Scientist: The target is a PilZ domain-containing protein from Nocardia: MTSPYLRIPIDADQGFPQAVRIALGQRIYVLSFSVTVTDETLLASDKPLSLPRPGAYLVLDVSAEQAQGTRILFHRKLVPSLEYGAHELGLVFTELAVHPRNLNGAGAFGSVVTGGVVTRWAS

The starting binder is a nanobody: QLQLVESGGGLVQAGGSMRLSCAASGFSPIFNMGWHRQAPGKQRELVAKIVLDFLIYDDSVKGRFTISRDNTKNTVYLQMNSLKVEDTAVYYCAALAFVGGLLKDYWGQGTQVTVSS

Co-folded model of the target and the binder:
Amino acid sequence: MTSPYLRIPIDADQGFPQAVRIALGQRIYVLSFSVTVTDETLLASDKPLSLPRPGAYLVLDVSAEQAQGTRILFHRKLVPSLEYGAHELGLVFTELAVHPRNLNGAGAFGSVVTGGVVTRWAS
Amino acid sequence: QLQLVESGGGLVQAGGSMRLSCAASGFSPIFNMGWHRQAPGKQRELVAKIVLDFLIYDDSVKGRFTISRDNTKNTVYLQMNSLKVEDTAVYYCAALAFVGGLLKDYWGQGTQVTVSS
């Protein structure tokens, strides 16, 4: 039995931090992506940085919207090709690269985040 | 409860082909399905997996092995072409599925693949 799933509709060239709202399994989730850079020499790169690497990584926060507020489901550093579980959600990412110029705003600098999310709610 | 039933192993000459099948039965939403292998004296290693609609291969089999899925039968296949002696191993079907709100690993009993020179 196949659960509903969604390729995450993020455009990494819109810049970081950013968030997207998705509807999956009749629920609304907010996926917030942020980049941490602890080695500032990386900011001089003229190419997208594959993440994670020494001195930089991408963090994902996932929350569910509820009538009484927001429920936090996930807060982790993302590693490509690793499956994550977060309550009713399964998550996987296959491409993670962020150009330093996308830390300051939108631009076609070649950043990429490719991944998908599935819910255990089989309906 | 999720159960995995493997089939298709055996003896094959180097350069030959073989197809493995793994059928999943039971309830449980499946997050991934795929194949691992364990050669004598070595650790079990990933061969190929399907996660959502992503196909992931170990570098040692890329271009020679193809993983595919028949969603109507909850079955994954591993087509193994251009087989080499070093592909000799016990091949295990594996799945990661939601059980009680948690992702849990499930393994088949394994099927022997032997590639003779």
């Amino acid at each position: 039995m196949t659960s509903p799933y969604l390729r995450i509709p993020i455009d990494a060239d819109q810049g970081f931090p950013q968030a997207v709202r998705i509807a999956l399994g009749q629920r609304i989730y907010v996926l917030s992506f942020s980049v941490t850079v602890t080695d500032e020499t990386l900011l001089a790169s003229d190419k997208p940085l594959s993440l994670p690497r020494p001195g930089a990584y991408l963090v994902l926060d996932v929350s569910a919207e509820q009538a009484q507020g927001t429920r936090i489901l996930f807060h982790r550093k993302l590693v490509p090709s690793l499956e994550y579980g977060a309550h009713e959600l399964g998550l996987v990412f296959t491409e993670l690269a962020v150009h330093p110029r996308n830390l300051n705003g939108a631009g076609a600098f070649g950043s990429v985040v490719t991944g998908g999310v599935v819910t255990r709610w089989a309906s | 409860q999720l159960q995995l039933v493997e089939s298709g192993g055996g003896l094959v000459q180097a350069g030959g082909s073989m197809r493995l099948s793994c059928a999943a039965s039971g309830f449980s939403p499946i997050f991934n399905m795929g194949w691992h292998r364990q050669a004598p004296g070595k650790q079990r290693e990933l061969v190929a997996k399907i996660v959502l609609d992503f196909l992931i291969y170990d570098d040692s089999v890329k271009g020679r092995f193809t993983i595919s899925r028949d969603n109507t039968k909850n079955t994954v296949y591993l087509q193994m072409n251009s087989l080499k002696v070093e592909d000799t191993a016990v091949y295990y079907c594996a799945a990661l599925a939601f059980v009680g709100g948690l992702l849990k690993d499930y393994w088949g009993q394994g099927t022997q693949v032997t590639v003779s020179s």

Where do they meet?

Colleague: Mostly on the target's strands, around Y5 and R7, L89 to T94, and T114 to T119, with loop residues such as M1, S81, E83 and R120 alongside. All three of the nanobody's CDR loops take part. Numbering runs sequentially along each chain and follows no antibody scheme. Structures and outcomes alike are unmeasured computer predictions, with binding judged by how a model rates the interface.

Scientist: Each trial changes the binder and is compared with the current lead, initially the starting design. What does F31→S in CDR1 do?

Colleague: It is predicted to impair binding severely. The F31 ring lies against target E83, G90, L91 and V118, whereas the serine variant cannot be placed reliably. A small polar side chain probably leaves that largely nonpolar patch uncovered.

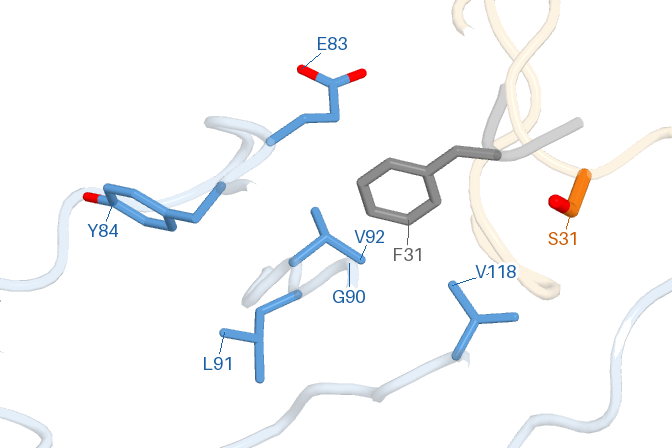
F31→S overlaid on the earlier pose near target E83, G90, L91 and V118, with the old side chain gray, the new one orange and target residues blue. Here and below, any dashes link polar atoms that lie close in one sampled model; some don't hold up in repeat predictions, and the text doesn't count them.

Scientist: And F31→L?

Colleague: Leucine is also predicted to impair binding greatly, and its position on the target is uncertain. Being hydrophobic is apparently not enough here. Its shorter, branched side chain may lack the reach or shape to cover the patch beneath the ring.

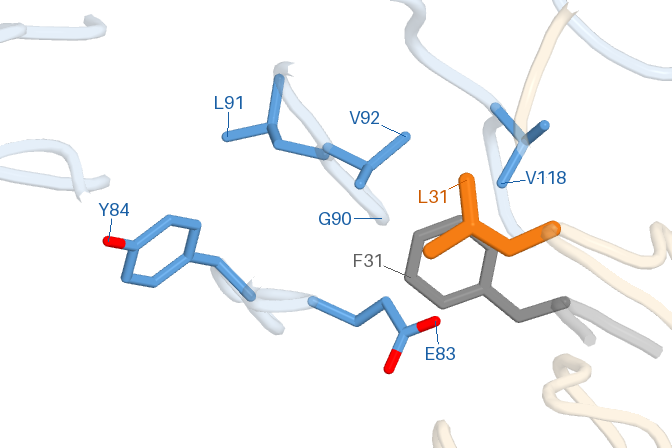
F31→L beside target E83, Y84, G90, L91, V92 and V118.

Scientist: What about L52→Q in CDR2 with L103→I in CDR3?

Colleague: Together they are predicted to impair binding sharply. Binder L52 nestles among target Y5, V92, G116, V117 and V118, while L103 only grazes target Y84 and G85. The variant has no dependable bound structure. I suspect the polar amide in that hydrophobic site, though the trial doesn't separate the substitutions.

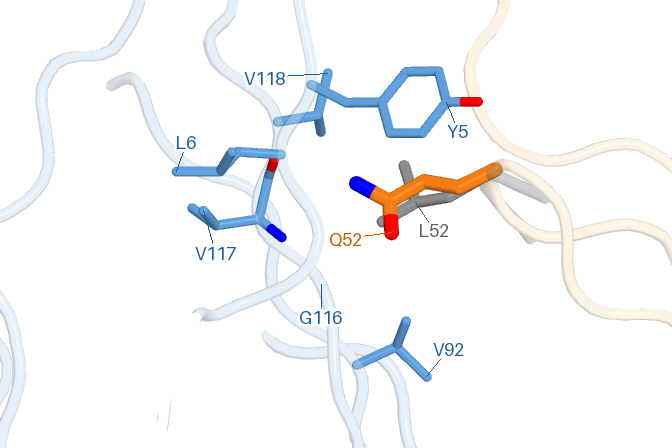
L52→Q overlaid on the earlier pose, among target Y5, V92, G116, V117 and V118.

Scientist: How does F31→Y fare with L52→S?

Colleague: The pair is predicted to impair binding heavily, leaving the new contacts unresolved. Both original side chains rest on target V118 and its neighbours. Tyrosine adds a hydroxyl that may be hard to bury, and serine removes most of leucine's nonpolar surface. Either could be costly.

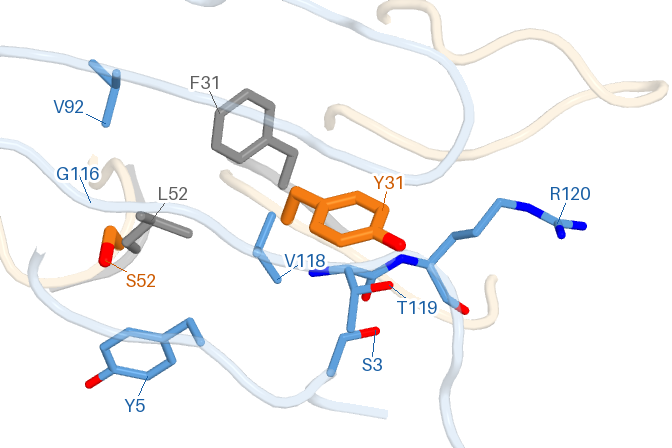
F31→Y and L52→S superimposed on the earlier pose, near target Y5, V92, G116 and V118.

Scientist: Suppose F31→D comes with K49→N in CDR2.

Colleague: That is predicted to impair binding drastically. Binder F31 and K49 both touch target E83, the lysine through a salt bridge. No trustworthy arrangement emerges for the variant, but removing a positive charge and adding a negative one beside a glutamate is plausibly unfavourable, as is losing the ring.

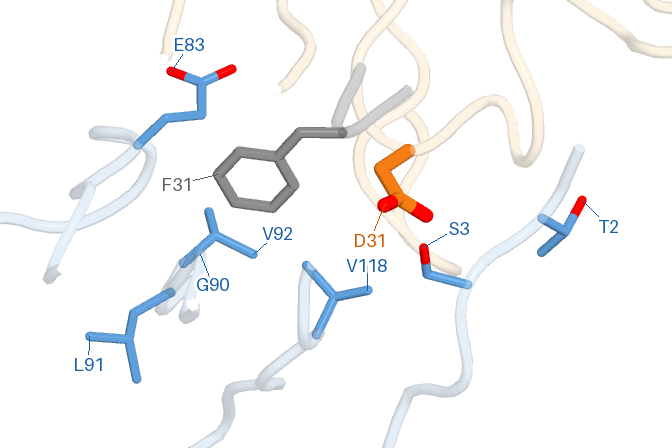
F31→D overlaid on the earlier pose, with target E83, G90, L91, V92 and V118.

Scientist: What happens with P29→D in CDR1 and F98→Y in CDR3?

Colleague: They are predicted to impair binding by a wide margin. Binder P29 skims target M1, S3 and R120, and F98 presses against target L89, V118 and R120. Where the replacements would sit is unclear. The new charge, the loss of proline's rigidity and the added hydroxyl could each contribute.

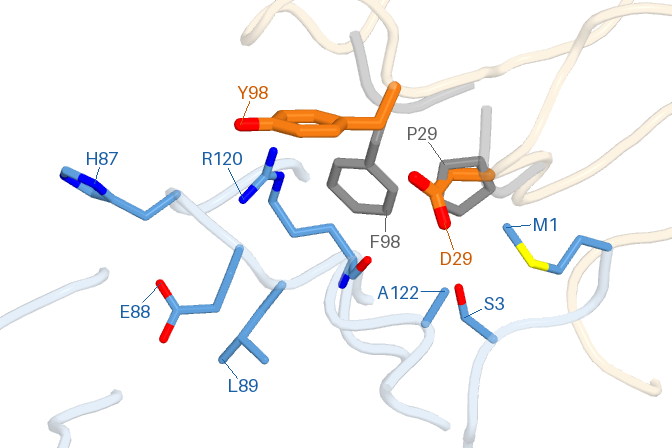
F98→Y and P29→D on the earlier pose, near target M1, S3, L89 and R120.

Scientist: And P29→D alone?

Colleague: It is predicted to impair binding, though less than the pair did. Aspartate trades proline's glancing contacts for a hydrogen bond to target S3, which perhaps fails to repay a looser loop or a partly desolvated charge. The comparison suggests that F98→Y added to the previous loss.

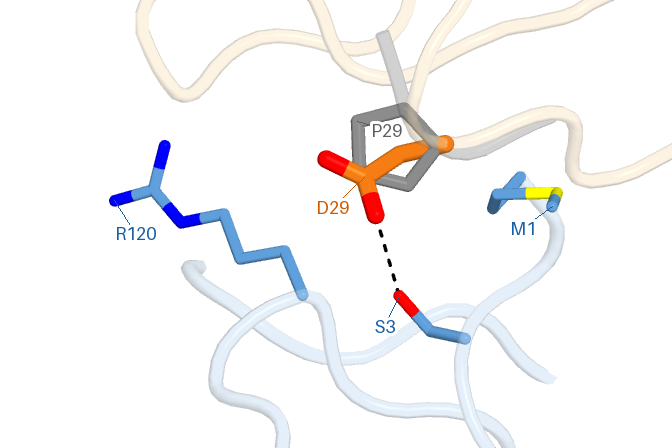
P29→D beside target M1, S3 and R120.

Scientist: Next door in CDR1, what does S28→R do?

Colleague: Arginine there is predicted to impair binding severely. The serine only brushes target M1, and the variant finds no convincing placement. So slight a contact doesn't explain so large an effect.

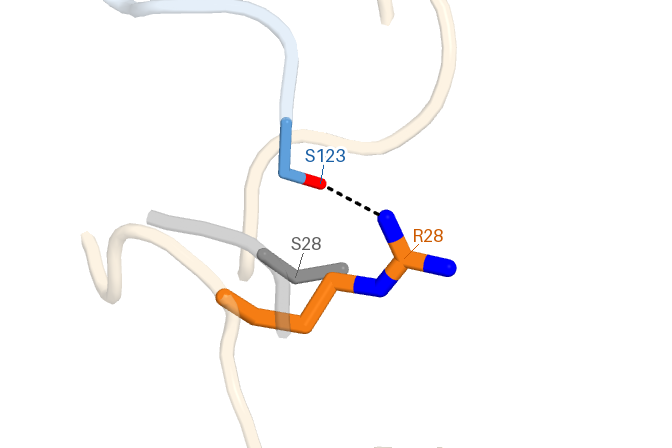
S28→R with target S123.

Scientist: How about V51→A and D53→T, both in CDR2?

Colleague: This combination is predicted to impair binding greatly. Binder V51 fits against target E83 and V92, and D53 leans on target Y5. The new contacts cannot be read reliably. Alanine might leave a gap, and threonine gives up the negative charge, but their shares are unknown.

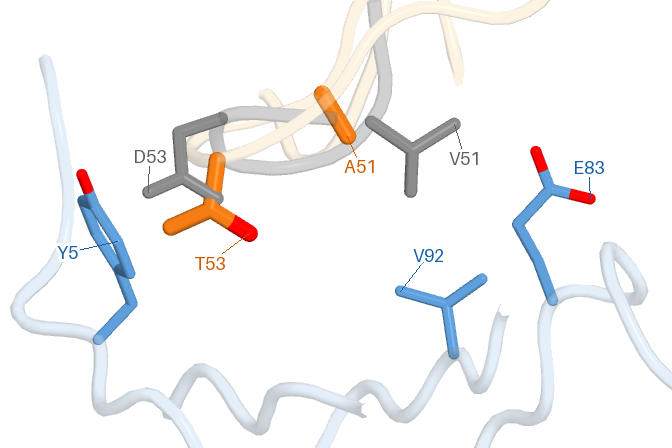
D53→T and V51→A overlaid on the earlier pose, with target Y5, E83 and V92.

Scientist: What does D53→E do?

Colleague: It is predicted to improve binding. Glutamate keeps the contact with target Y5 and also reaches target R7, lying against it and forming a salt bridge. The charge is unchanged, so the extra methylene probably brings the carboxylate within range of the arginine. This variant becomes the current lead.

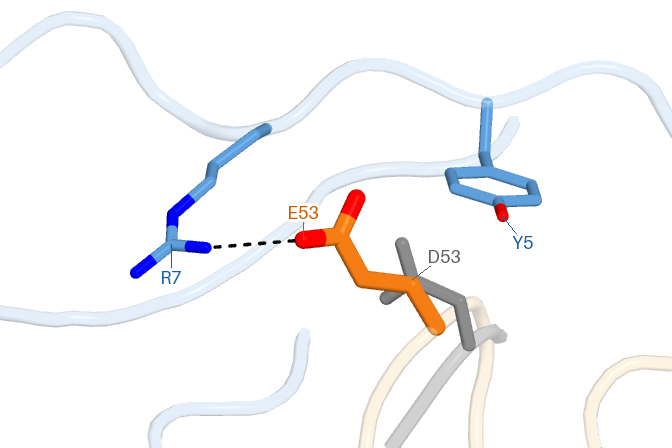
D53→E beside target Y5 and R7.

Scientist: With E53 carried forward, what about F31→M and V51→A?

Colleague: They are predicted to impair binding sharply. In the current lead, F31 covers target E83, G90, L91, V92 and V118, sharing E83 and V92 with binder V51. The variant's fit is uncertain. Trimming two neighbouring side chains may hollow out that shared packing. V51→A has now appeared in two unfavourable pairs, though never alone.

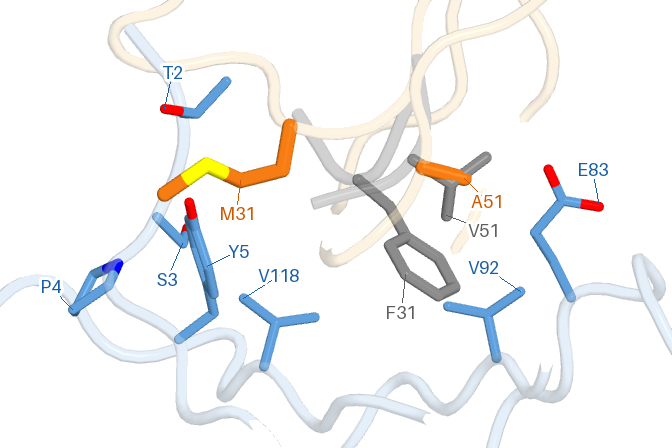
F31→M and V51→A on the earlier pose, near target Y5, E83, V92 and V118.

Scientist: And V51→S with F98→L?

Colleague: These too are predicted to impair binding heavily, with no reliable picture of the complex. Serine puts a hydroxyl where valine met target E83 and V92, while leucine offers less surface than the ring did to target L89, V118 and R120. Packing could suffer at either site.

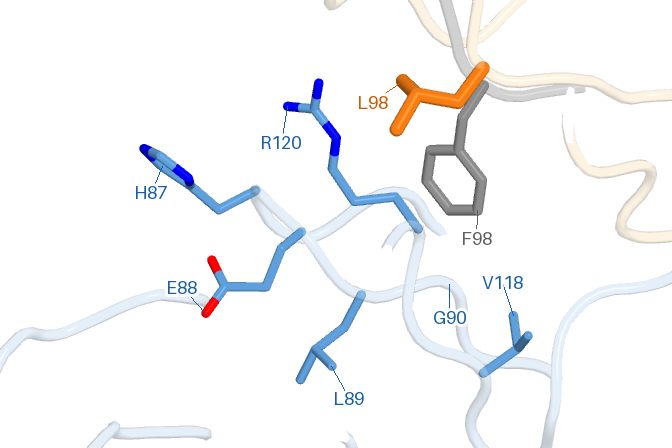
F98→L superimposed on the earlier pose, among target E88, L89, V118 and R120.

Scientist: What comes of N32→S in CDR1 with L96→K in CDR3?

Colleague: The pair is predicted to improve binding, and both join the current lead. Serine keeps asparagine's hydrogen bond to target E83 and also sits snugly against it. Lysine touches E83 as leucine did, and its positive charge may suit that acid, although no salt bridge appears. Elsewhere, binder E53 gains a hydrogen bond to target Y5 but loses its packing against R7, binder L103 settles onto target G85, and binder F31 leaves target V92. Neither substitution can take sole credit.

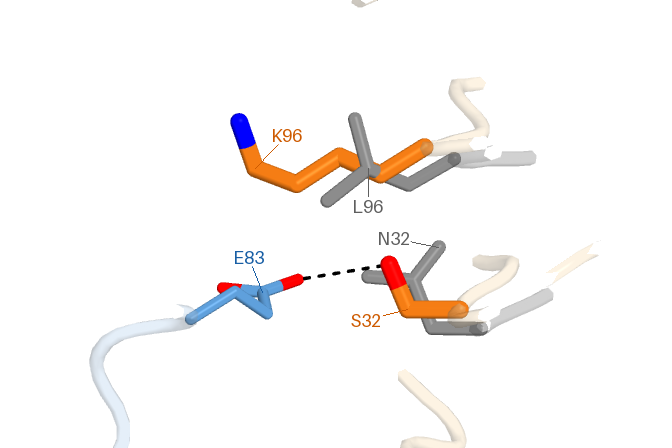
N32→S and L96→K around target E83.

Scientist: From there, what does L52→A do?

Colleague: It is predicted to impair binding drastically. Leucine spans target Y5, V92, G116, V117 and V118, while alanine reaches only Y5. Binder F54 also swaps target T114 and G115 for Y5, and binder E53 loses its hydrogen bond to that tyrosine. Leucine's bulk therefore seems both to fill this site and to keep the surrounding loop in place.

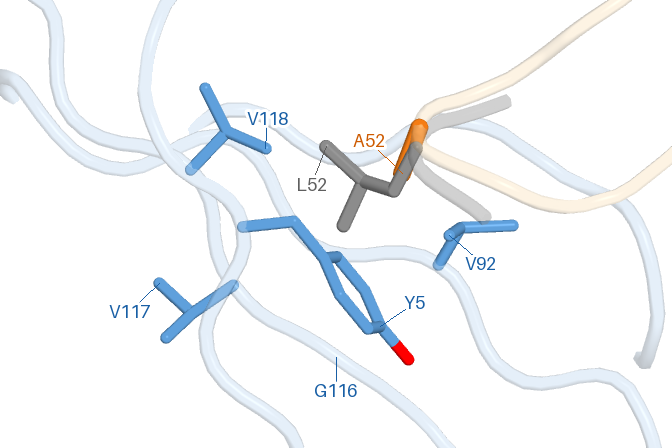
L52→A among target Y5, V92, G116, V117 and V118.

Scientist: How about F31→M with V99→S in CDR3?

Colleague: Together they are predicted to improve binding, so the current lead takes both. Methionine keeps the ring's contacts with target E83, G90, L91 and V118 and adds V92. Its long, flexible chain may fit where leucine's branched one did not. Binder position 99 has no lasting target contact before or after, but could act through the loop's shape, so the credit stays undivided. Meanwhile binder N74 gains a hydrogen bond to the backbone of target M1, binder F98 picks up target T119, and binder E53 loses its hydrogen bond to target Y5. Methionine's earlier poor showing may have come from V51→A, although the background differed too.

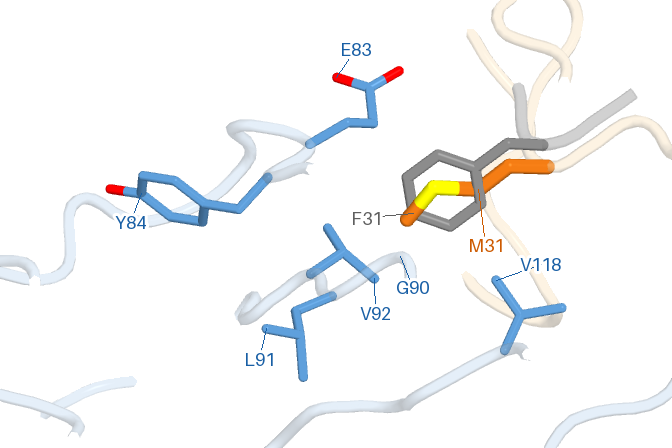
F31→M beside target E83, Y84, G90, L91, V92 and V118.

Scientist: What happens with V51→I and K96→L?

Colleague: That trial is predicted to impair binding severely. Isoleucine still meets target E83 and V92, and the restored leucine still meets E83, so those contacts explain little. Nearby, binder S32 stops packing against E83 and binder K49 loses a hydrogen bond to the backbone of target S81, though binder E53 regains its bond to target Y5. An extra methyl group may crowd the site, or lysine's charge may be missed.

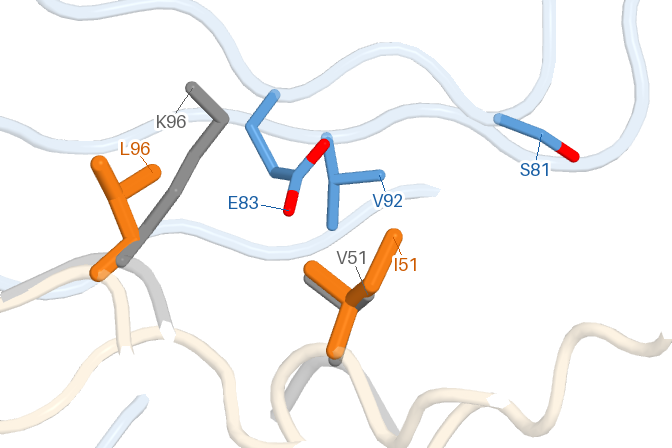
V51→I and K96→L near target S81, E83 and V92.

Scientist: And K49→N with V51→H?

Colleague: They are predicted to impair binding greatly, and the binder's placement becomes doubtful. Binder K49 forms a salt bridge with target E83 and a hydrogen bond to the backbone of target S81. Shorter, neutral asparagine cannot replace the bridge, and histidine may be too bulky and polar for valine's spot against target V92.

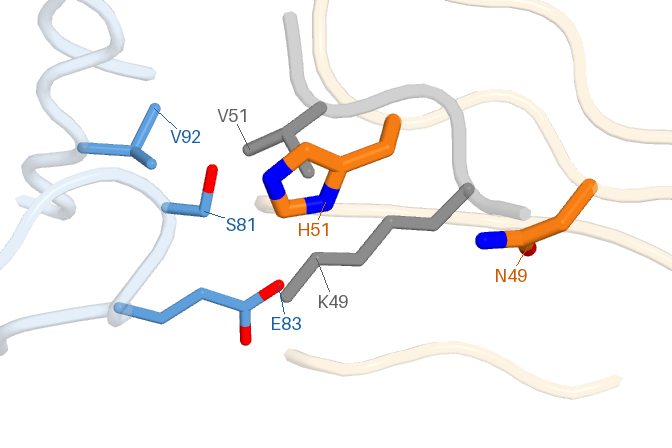
V51→H and K49→N with target S81, E83 and V92.

Scientist: What about P29→S with M31→W?

Colleague: The two are predicted to impair binding sharply. Serine retains only a faint touch on target S3, without proline's on M1 and R120. Tryptophan keeps methionine's partners and adds a hydrogen bond to target E83, and binder E53 bonds to target Y5 again. However, packing is lost between binder S32 and target E83, and between binder F98 and target T119. The large ring may displace its neighbours, or the loop may need proline. Added hydrogen bonds need not mean a better design.

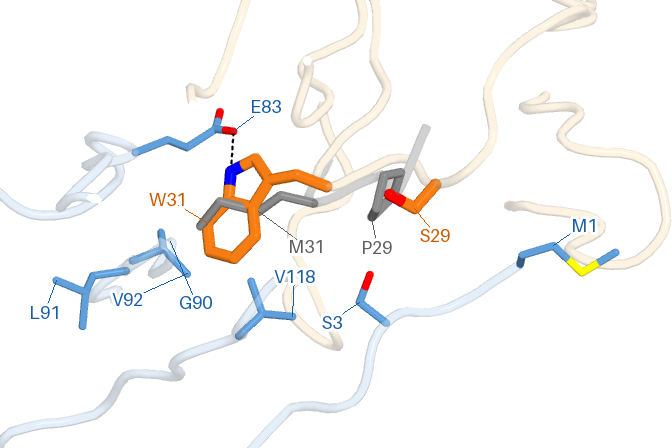
M31→W and P29→S near target M1, S3, E83, V92 and V118.

Scientist: Which design comes out best overall?

Colleague: The one carrying F31→M, N32→S, D53→E, L96→K and V99→S, which together are predicted to improve binding greatly over the start. Its modelled interface is well defined, and its sequence is: QLQLVESGGGLVQAGGSMRLSCAASGFSPIMSMGWHRQAPGKQRELVAKIVLEFLIYDDSVKGRFTISRDNTKNTVYLQMNSLKVEDTAVYYCAAKAFSGGLLKDYWGQGTQVTVSS

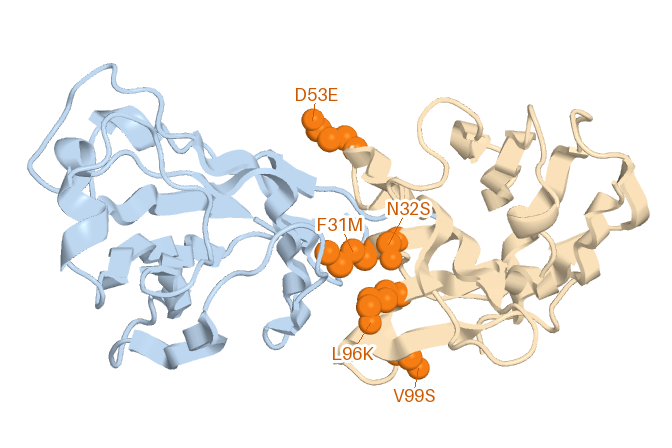
The whole final complex, with the target pale blue, the binder pale orange and side chains that differ from the start as orange spheres.

Scientist: So what does this target want from a binder?

Colleague: The predictions favour closely fitted hydrophobic side chains over the strands around target V92 and V118. The clearest evidence is at binder 52, where leucine far outdoes alanine, and binder 31, which accepts phenylalanine or methionine but not serine or leucine. Binder V51 and F98 extend that surface and look worth keeping, though they were changed only in pairs. Binder F54 and I56 also pack on the target but were never varied.

Around this core, the predictions favour complementary polar groups: a glutamate at binder 53, long enough to reach target R7, and binder K49, S32 and K96 gathered around target E83. They argue against shrinking the core side chains or making them polar, and more tentatively against enlarging binder 31 or 51 or removing positive charge near target E83. Even at the edge, where contact is light, they favour keeping binder S28 and P29 over the charged replacements tried.